The target is cellulose synthase operon protein C from Rhodoplanes serenus (possibly one domain of it), part of the machinery that exports cellulose from bacteria. The binder is a nanobody of 122 residues, and both chains are numbered sequentially from their first residue.

Target sequence: MAAEDFGQAIRFNPNDPEAFNNRCFSRAVLEQLDAALSDCNEALRLKPQYPDALDSRGLVHLKLGNADKAIADYDQALRMNPRMASALFGRGKAKLRKGDRSGGNADIDRAKGLDPTVAQEFESYGVR

Starting nanobody: QVQLQESGGGLVQAGGSLRLSCAKSGRNPVAIMEGWFRQAPGKEREFVAAIAATFGFTNYADSVKGRFTILRDKGMNTAYLQMNSLEPEDTAVYYCAALFYDGASGEGYDFWGQGTQVTVSS

Here is the predicted structure of the unmutated complex.
Amino acid sequence: MAAEDFGQAIRFNPNDPEAFNNRCFSRAVLEQLDAALSDCNEALRLKPQYPDALDSRGLVHLKLGNADKAIADYDQALRMNPRMASALFGRGKAKLRKGDRSGGNADIDRAKGLDPTVAQEFESYGVR
Amino acid sequence: QVQLQESGGGLVQAGGSLRLSCAKSGRNPVAIMEGWFRQAPGKEREFVAAIAATFGFTNYADSVKGRFTILRDKGMNTAYLQMNSLEPEDTAVYYCAALFYDGASGEGYDFWGQGTQVTVSS
């Protein structure tokens, strides 16, 4: 069974921004990017100051190939939570895709210092 | 291939606590999502809790919010369900599940444990 089992939280509490964020993330990993974007947008509508959902939407934009929008979301998440390893790693990848090697590598190195498994985990999400 | 093994079930008095563990074995690197479900006799399986692997996002069924906490230990490749303030209505077989992404096929798939019995006596 796929991510549908983890979507049960939506059916029990449809106004729960954490459930929308978790579904956004699951859908992003499963390459259901338009649906993921819709879920992340709903999470942020319910909870506008929500670094986790900005981080998840950053991943969606990264996988959509929109490095600028990914960086914008990751920047906002990192302003609220500067030690968020996933956001640093994702921003680093987006910067590399734009040709910013020094900025991208710096973000990636900081992310690995905070979470040594972050690169392996992003690889499992389909992000090289 | 991945196998999930629950442990930590047993008999407990109402008001007590238990911690369930879900250990993953095999050569899979990291689950994307990990979760717990339960099935009481004569009832359908129901969602209890889930956690996003790297990001740590959590969801809970309304019936367990405030009493149960899902945790993940990346170093031990193990998820936990801390169950506090247990009630007889929590009596069920508890199953862990994990969602994985297969980059070769491009599809998500999940694995389930065989279950561990939790019995809460009044």

The site is mostly helical. Its middle is greasy, with the target's Phe6, Phe25, Val29 and Leu30 near the polar Asn22, and its edges are acidic, with Asp16, Asp52, Asp55, Asp115 and Glu121. In the starting design, the binder's Ile32, Met33, Ala50, Ala52 and Leu99 cover the greasy middle, while Lys65 and Lys74 form salt bridges at the edges. All structures and binding effects described here are computed, not measured; they are plausible, but they remain predictions. Each candidate is compared with the best design so far, and its mutations are carried forward only if it is predicted to bind better.

The first candidate is Val30Arg, in CDR1. Val30 lies against the target's Glu121. The mutation is predicted to be harmful. On charge alone, an arginine near a glutamate looks attractive, but the model doesn't settle on a reliable placement for this candidate, so the contacts don't explain the loss.

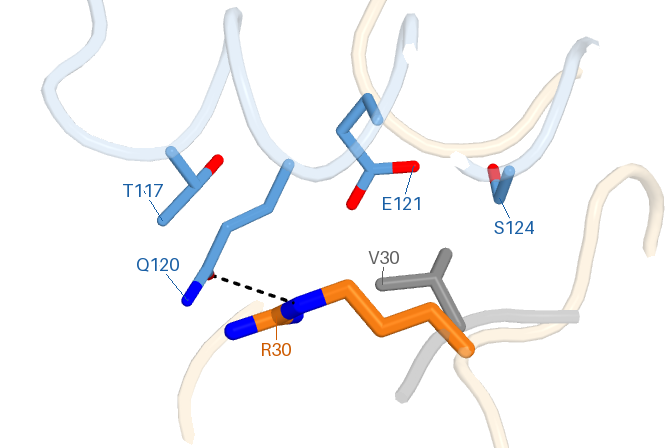
Close-up of Val30Arg, with the old side chain in gray, the new one in orange and the target's Thr117, Gln120, Glu121 and Ser124 in blue. Dashes in these pictures mark polar contacts in a single prediction; a bond that most other predictions lack is treated as absent in the text.

Next comes Asp110His, in CDR3. Asp110 touches the target's Met1 and hydrogen-bonds to its backbone. This swap is predicted to be harmless, with no real gain either, so Asp110 stays. His110 rests on the target's Ala2 instead, and one small contact probably makes up for the other.

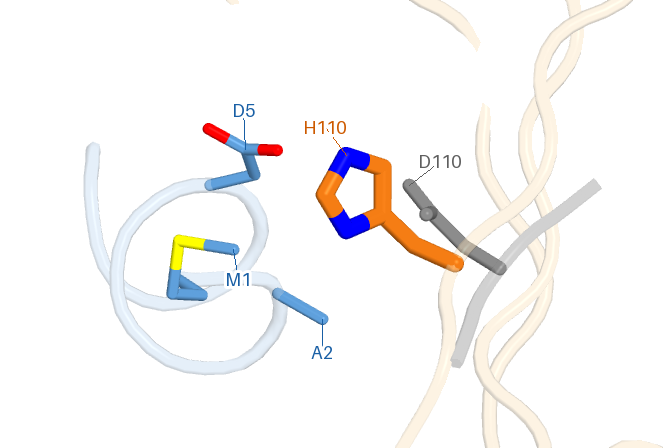
Close-up of Asp110His near the target's Met1, Ala2 and Asp5.

The third candidate is Met33Leu + Gly108Arg + Asp110His. Met33 sits in CDR1 against the target's Phe6, Asn22 and Phe25; Gly108, in CDR3, makes only slight contact with Leu30; Asp110 is as before. Together they are predicted to be harmful. Asp110His alone was harmless, so suspicion falls on the other two or on the combination, but without a dependable modelled interface the cause stays open.

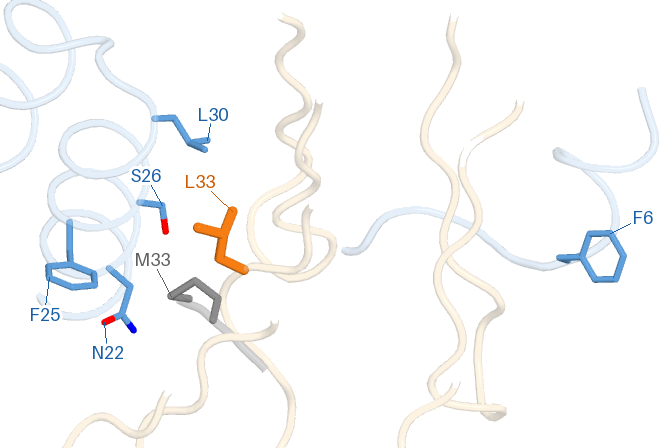
Close-up of Met33Leu near the target's Phe6, Asn22, Phe25, Ser26 and Leu30.

Phe57Tyr + Gly108Glu + Asp110Ser follows. Phe57, in CDR2, lies against the target's Asn21, Phe25 and Asp52; Gly108 and Asp110 have the contacts already described. The predicted effect is harmful. Glu108 adds negative charge facing an acidic target, which may hurt, but the new contacts can't be trusted and the three changes can't be separated.

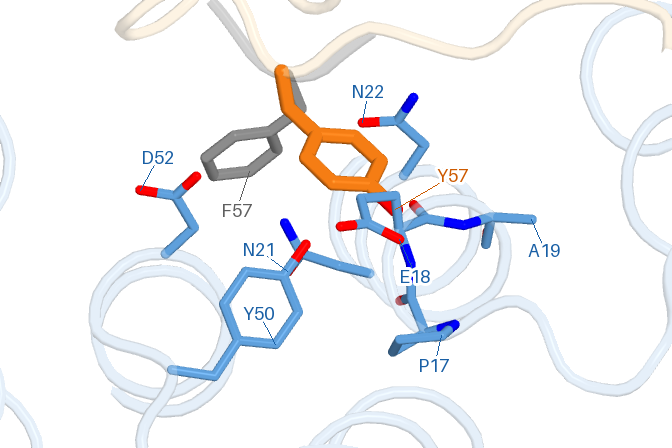
Close-up of Phe57Tyr, laid onto the earlier design's pose, with the target's Pro17, Glu18, Ala19, Asn21, Asn22, Tyr50 and Asp52.

Now Ile32Leu + Phe57Met + Tyr109Phe. Ile32, in CDR1, rests on the target's Phe25 and Val29, Phe57 is unchanged from above, and Tyr109, in CDR3, has no lasting target contact. This set, too, is predicted to be harmful. Phe57Met gives up an aromatic ring, a possible cost, though again no reliable interface is available to test that idea.

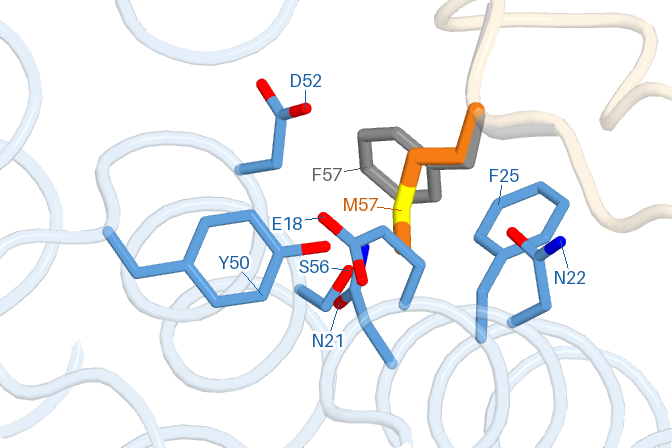
Close-up of Phe57Met, laid onto the earlier design's pose, with the target's Glu18, Asn21, Asn22, Phe25, Tyr50, Asp52 and Ser56.

Tyr101Lys is a single change in CDR3, where Tyr101 lies against the target's Val29 and Leu30. It is predicted to be helpful, and Lys101 is carried forward. The lysine keeps the Val29 contact, drops Leu30 and sits near the target's Lys63, a like charge. The binder also shifts, and Met33 loses Phe6. None of this obviously explains the gain; a positive charge may simply suit a largely acidic surface.

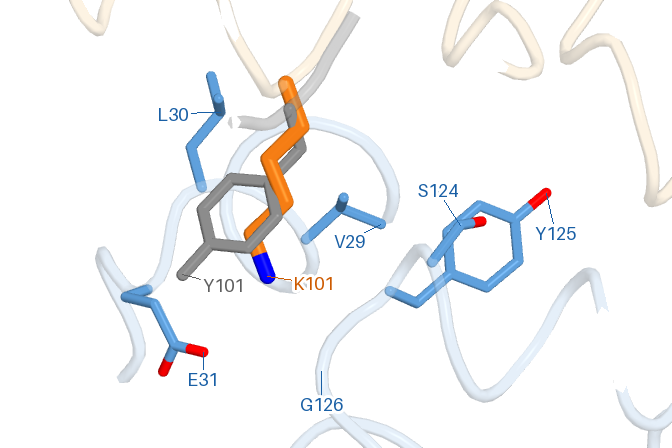
Close-up of Tyr101Lys near the target's Val29, Leu30, Glu31, Ser124, Tyr125 and Gly126.

With Lys101 in place, the next candidate is Phe55Ile. The binder's Phe55, in CDR2, touches the target's Phe25, Asp55, Ser86, Phe122 and Tyr125. The mutation is predicted to be harmful. Ile55 keeps only Phe25, and Asn59 loses its hydrogen bond to Asn22, although Met33 and Phe37 gain Phe6 and Lys101 gains a hydrogen bond to the backbone of Val29. The smaller, non-aromatic side chain probably covers too little.

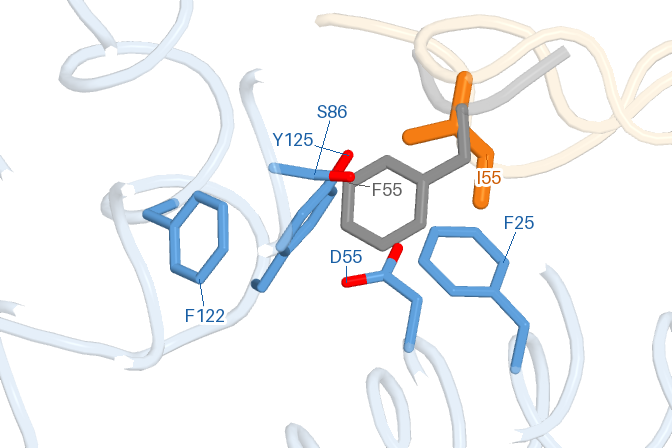
Close-up of Phe55Ile near the target's Phe25, Asp55, Ser86, Phe122 and Tyr125.

Ala53Arg + Phe55Arg + Asp110His revisits that position. After the earlier shift, neither Ala53 nor Asp110 has a steady target contact, while Phe55 has the five just listed. The trio is predicted to be very helpful, and all three mutations are carried forward. Arg55 forms a salt bridge with the target's Asp55, hydrogen-bonds to Ser86 and still touches Phe25. His110 lies against Ala2, Ala3 and Phe6, with hydrogen bonds to the backbone of both alanines. Arg53 has no steady contact. Opposite charges meeting at Asp55 are a likely part of the gain, but this candidate can't divide the credit.

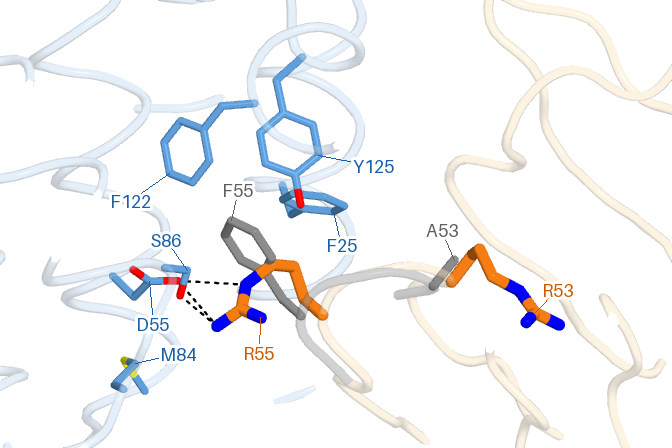
Close-up of Phe55Arg and Ala53Arg near the target's Phe25, Asp55, Met84, Ser86, Phe122 and Tyr125.

Against this new best design comes Ala52Pro + Asn59Trp + Ala97Pro. Ala52 touches the target's Phe25; Asn59 touches Glu18 and Ala19 and hydrogen-bonds to Asn22; Ala97, in CDR3, just grazes Phe6. The combination is predicted to be severely harmful. Prolines stiffen the backbone and tryptophan is much bulkier than asparagine, so either could disturb the fit, but the modelled contacts are too uncertain to say which does.

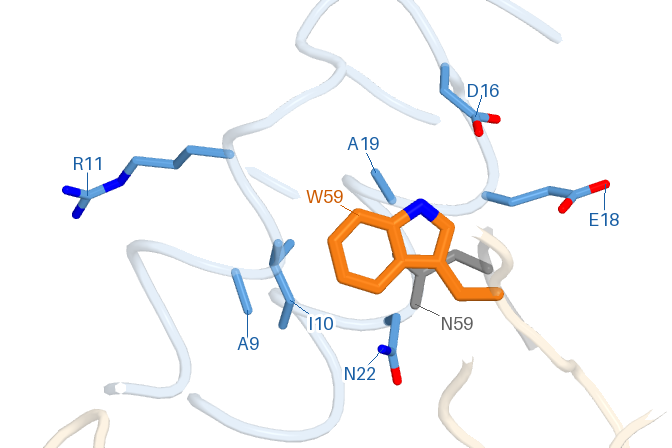
Close-up of Asn59Trp near the target's Ala9, Ile10, Arg11, Asp16, Glu18, Ala19 and Asn22.

Gly35Trp changes a CDR1 residue that only brushes the target's Phe6. It is predicted to be severely harmful, even though Trp35 lies firmly against Phe6. Around it, Ile32 loses Ser26 and Leu30, and Leu99 trades Phe6 for Leu30. The likely reason is size: a large ring where there was no side chain pushes its neighbours out of place.

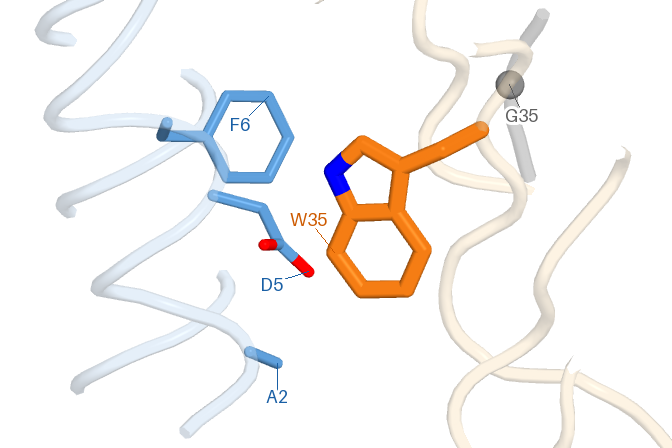
Close-up of Gly35Trp near the target's Ala2, Asp5 and Phe6.

Arg55Val tests the new arginine by itself, removing the side chain that reaches the target's Phe25, Asp55 and Ser86. The predicted result is severely harmful. Val55 has no steady target contact, and Thr54 loses Tyr125. Valine can offer neither charge nor a side-chain hydrogen bond, which probably accounts for much of the loss.

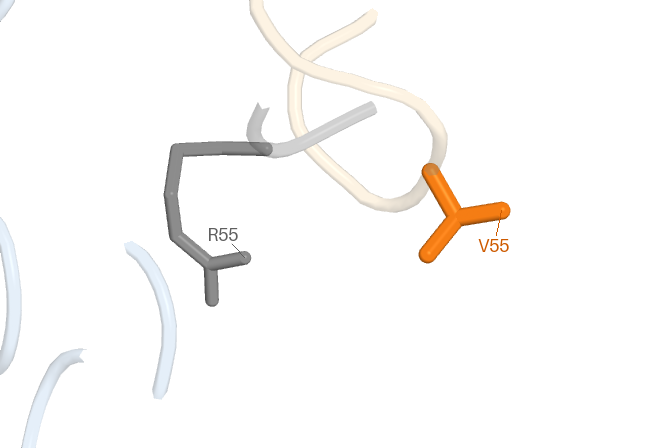
Close-up of Arg55Val, with the old binder laid onto the new pose and no target residue close enough to be drawn.

Met33Tyr returns to CDR1, where Met33 now touches the target's Phe6 and Asn22. It is predicted to be harmful, despite more contacts: Tyr33 adds Phe25 and Ser26 and hydrogen-bonds to Asn22. Meanwhile Asn59 loses its own hydrogen bond to Asn22, and Ile32 loses Ser26. The bulkier, polar side chain may be disrupting an arrangement that already worked.

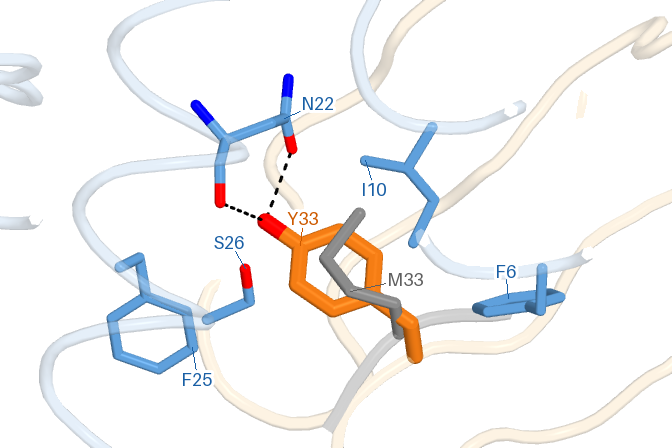
Close-up of Met33Tyr near the target's Phe6, Ile10, Asn22, Phe25 and Ser26.

Thr54Trp + Phe57Glu + Asn59Val alters three CDR2 positions. Thr54 touches the target's Glu121 and Tyr125, with a hydrogen bond to the latter; Phe57 covers Asn21, Phe25 and Asp52; Asn59 hydrogen-bonds to Asn22. Severe harm is predicted. Phe57Glu would bring a negative charge towards Asp52, and valine can't replace asparagine's hydrogen bond, so both are suspects, but the model gives no firm interface to judge them by.

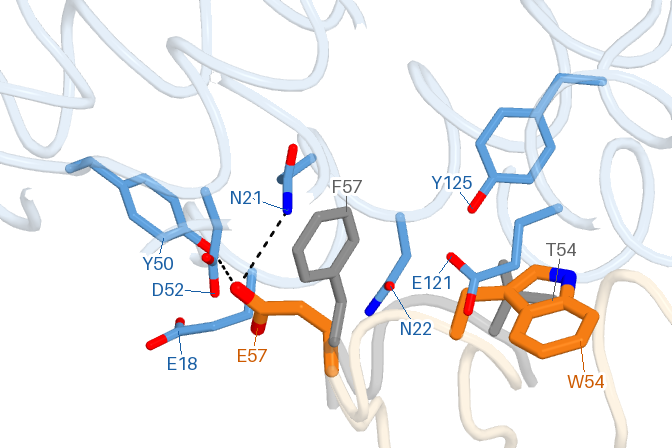
Close-up of Phe57Glu and Thr54Trp near the target's Glu18, Asn21, Asn22, Tyr50, Asp52, Glu121 and Tyr125.

Glu34Gln + Ala52Ile + Lys101Asn comes next. Glu34 grazes the target's Phe6, Ala52 touches Phe25, and Lys101 has a salt bridge with Glu31 and a hydrogen bond to the backbone of Val29. As a set, they are predicted to be harmless, and none is adopted. Asn101 keeps only Leu30, while Ile52 adds Asn22 to Phe25. The extra greasy contact may offset the lost charge pairing.

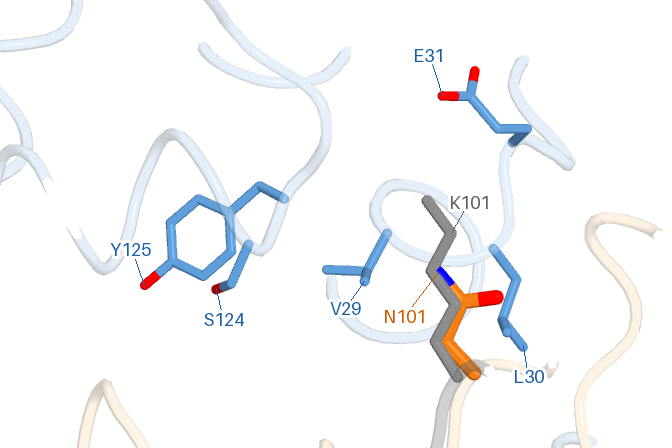
Close-up of Lys101Asn near the target's Val29, Leu30, Glu31, Ser124 and Tyr125.

Thr54His + Arg55Tyr + His110Tyr replaces Thr54, with its Tyr125 hydrogen bond, Arg55, with its Asp55 salt bridge, and His110, with its hydrogen bonds to the backbone of Ala2 and Ala3. This is predicted to be severely harmful. Tyr55 still touches Phe25, Asp55 and Ser86 and adds Tyr125, His54 hydrogen-bonds to Glu121, and Tyr110 rests on Asp5 and Phe6. Contact is plentiful, but the salt bridge is gone, which probably matters most.

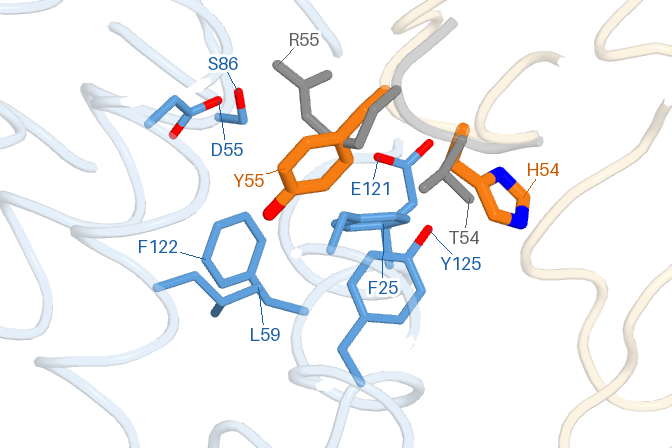
Close-up of Arg55Tyr and Thr54His near the target's Phe25, Asp55, Leu59, Ser86, Glu121, Phe122 and Tyr125.

Met33Leu now appears alone, with Met33 still against the target's Phe6 and Asn22. It is predicted to be harmless, and methionine stays. Leu33 keeps both contacts and adds Ser26, as might be expected when one greasy side chain replaces another of similar size.

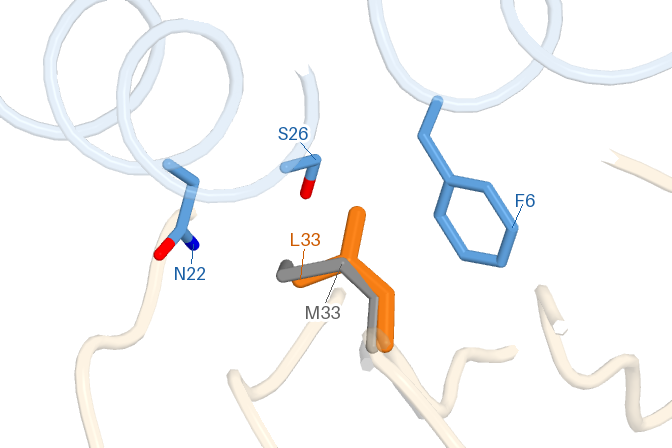
Close-up of Met33Leu near the target's Phe6, Asn22 and Ser26.

Arg55Leu again removes the arginine that pairs with the target's Asp55 and hydrogen-bonds to Ser86. It is predicted to be severely harmful. Leu55 moves onto Met84, and Arg53 picks up Glu121, which doesn't compensate. As with valine, the missing charge is the likely reason.

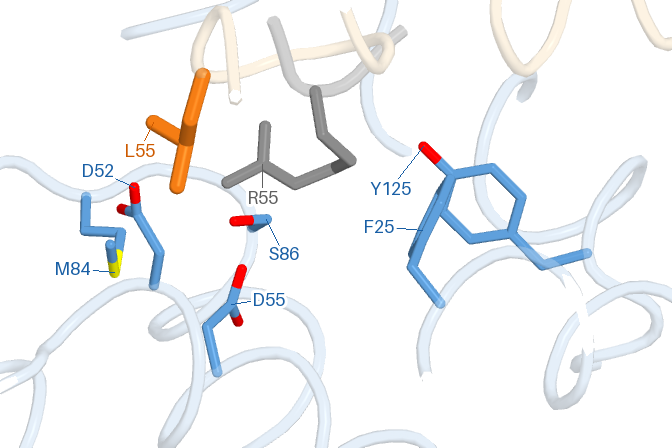
Close-up of Arg55Leu near the target's Phe25, Asp52, Asp55, Met84, Ser86 and Tyr125.

The last candidate is Glu34Gly + Thr54Pro + Thr58Lys. Glu34 grazes the target's Phe6, Thr54 touches Glu121 and hydrogen-bonds to Tyr125, and Thr58 lightly meets Glu18 and Asn22. Severe harm is predicted. Pro54 keeps both neighbours but loses the hydrogen bond, and the other two contacts hardly change. That lost bond may contribute, but the contacts don't account for so large a drop.

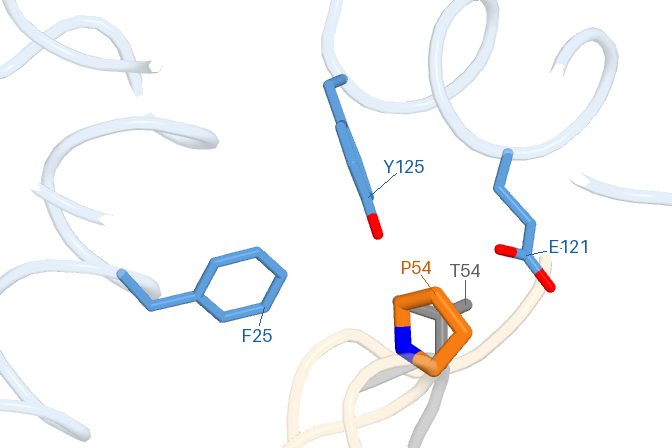
Close-up of Thr54Pro near the target's Phe25, Glu121 and Tyr125.

The best design overall therefore carries Ala53Arg, Phe55Arg, Tyr101Lys and Asp110His, and is predicted to bind far better than the start.

Final nanobody: QVQLQESGGGLVQAGGSLRLSCAKSGRNPVAIMEGWFRQAPGKEREFVAAIARTRGFTNYADSVKGRFTILRDKGMNTAYLQMNSLEPEDTAVYYCAALFKDGASGEGYHFWGQGTQVTVSS

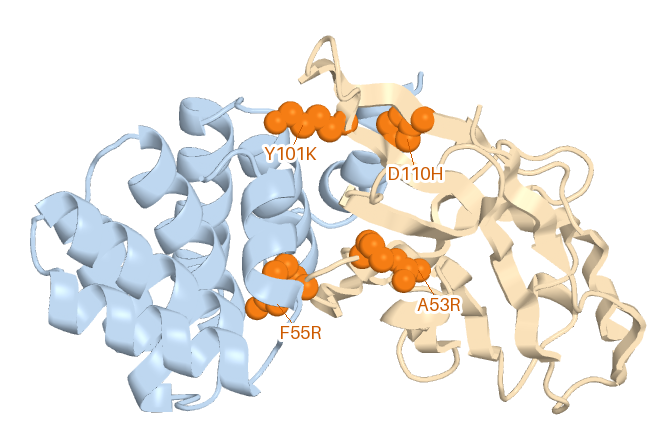
The whole final complex, with the target in pale blue, the binder in pale orange and the side chains that differ from the start as orange spheres.

What do the predictions favor here? Above all, a positive, hydrogen-bonding side chain at binder position 55, facing the target's Asp55 and Ser86. Valine and leucine each fail there on their own, and tyrosine fails in a combination. At 33, keep a medium-sized greasy residue: methionine and leucine look equivalent, tyrosine worse. Position 35 should stay glycine rather than tryptophan. At 101, lysine beats tyrosine, though asparagine was tolerated within a set, so the charge may not be essential. Histidine at 110 is harmless in the starting design and makes good contacts in the final one, but its own share of the gain is unknown, as is that of Arg53.

Other positions carry more doubt, because their changes came in groups. Thr54, Phe57 and Asn59 make steady contacts, and every set that altered them is predicted to be harmful, so leaving them alone is the cautious choice. Position 52 tolerated isoleucine in one set, while proline belonged to a set that failed. Lys65 and Lys74 were never varied, but their salt bridges with the target's acidic edges fit the same pattern. In short, the predictions favor greasy side chains over the middle and positive ones facing the acids, and they warn against bulk in tight spots and against judging a mutation by its number of contacts.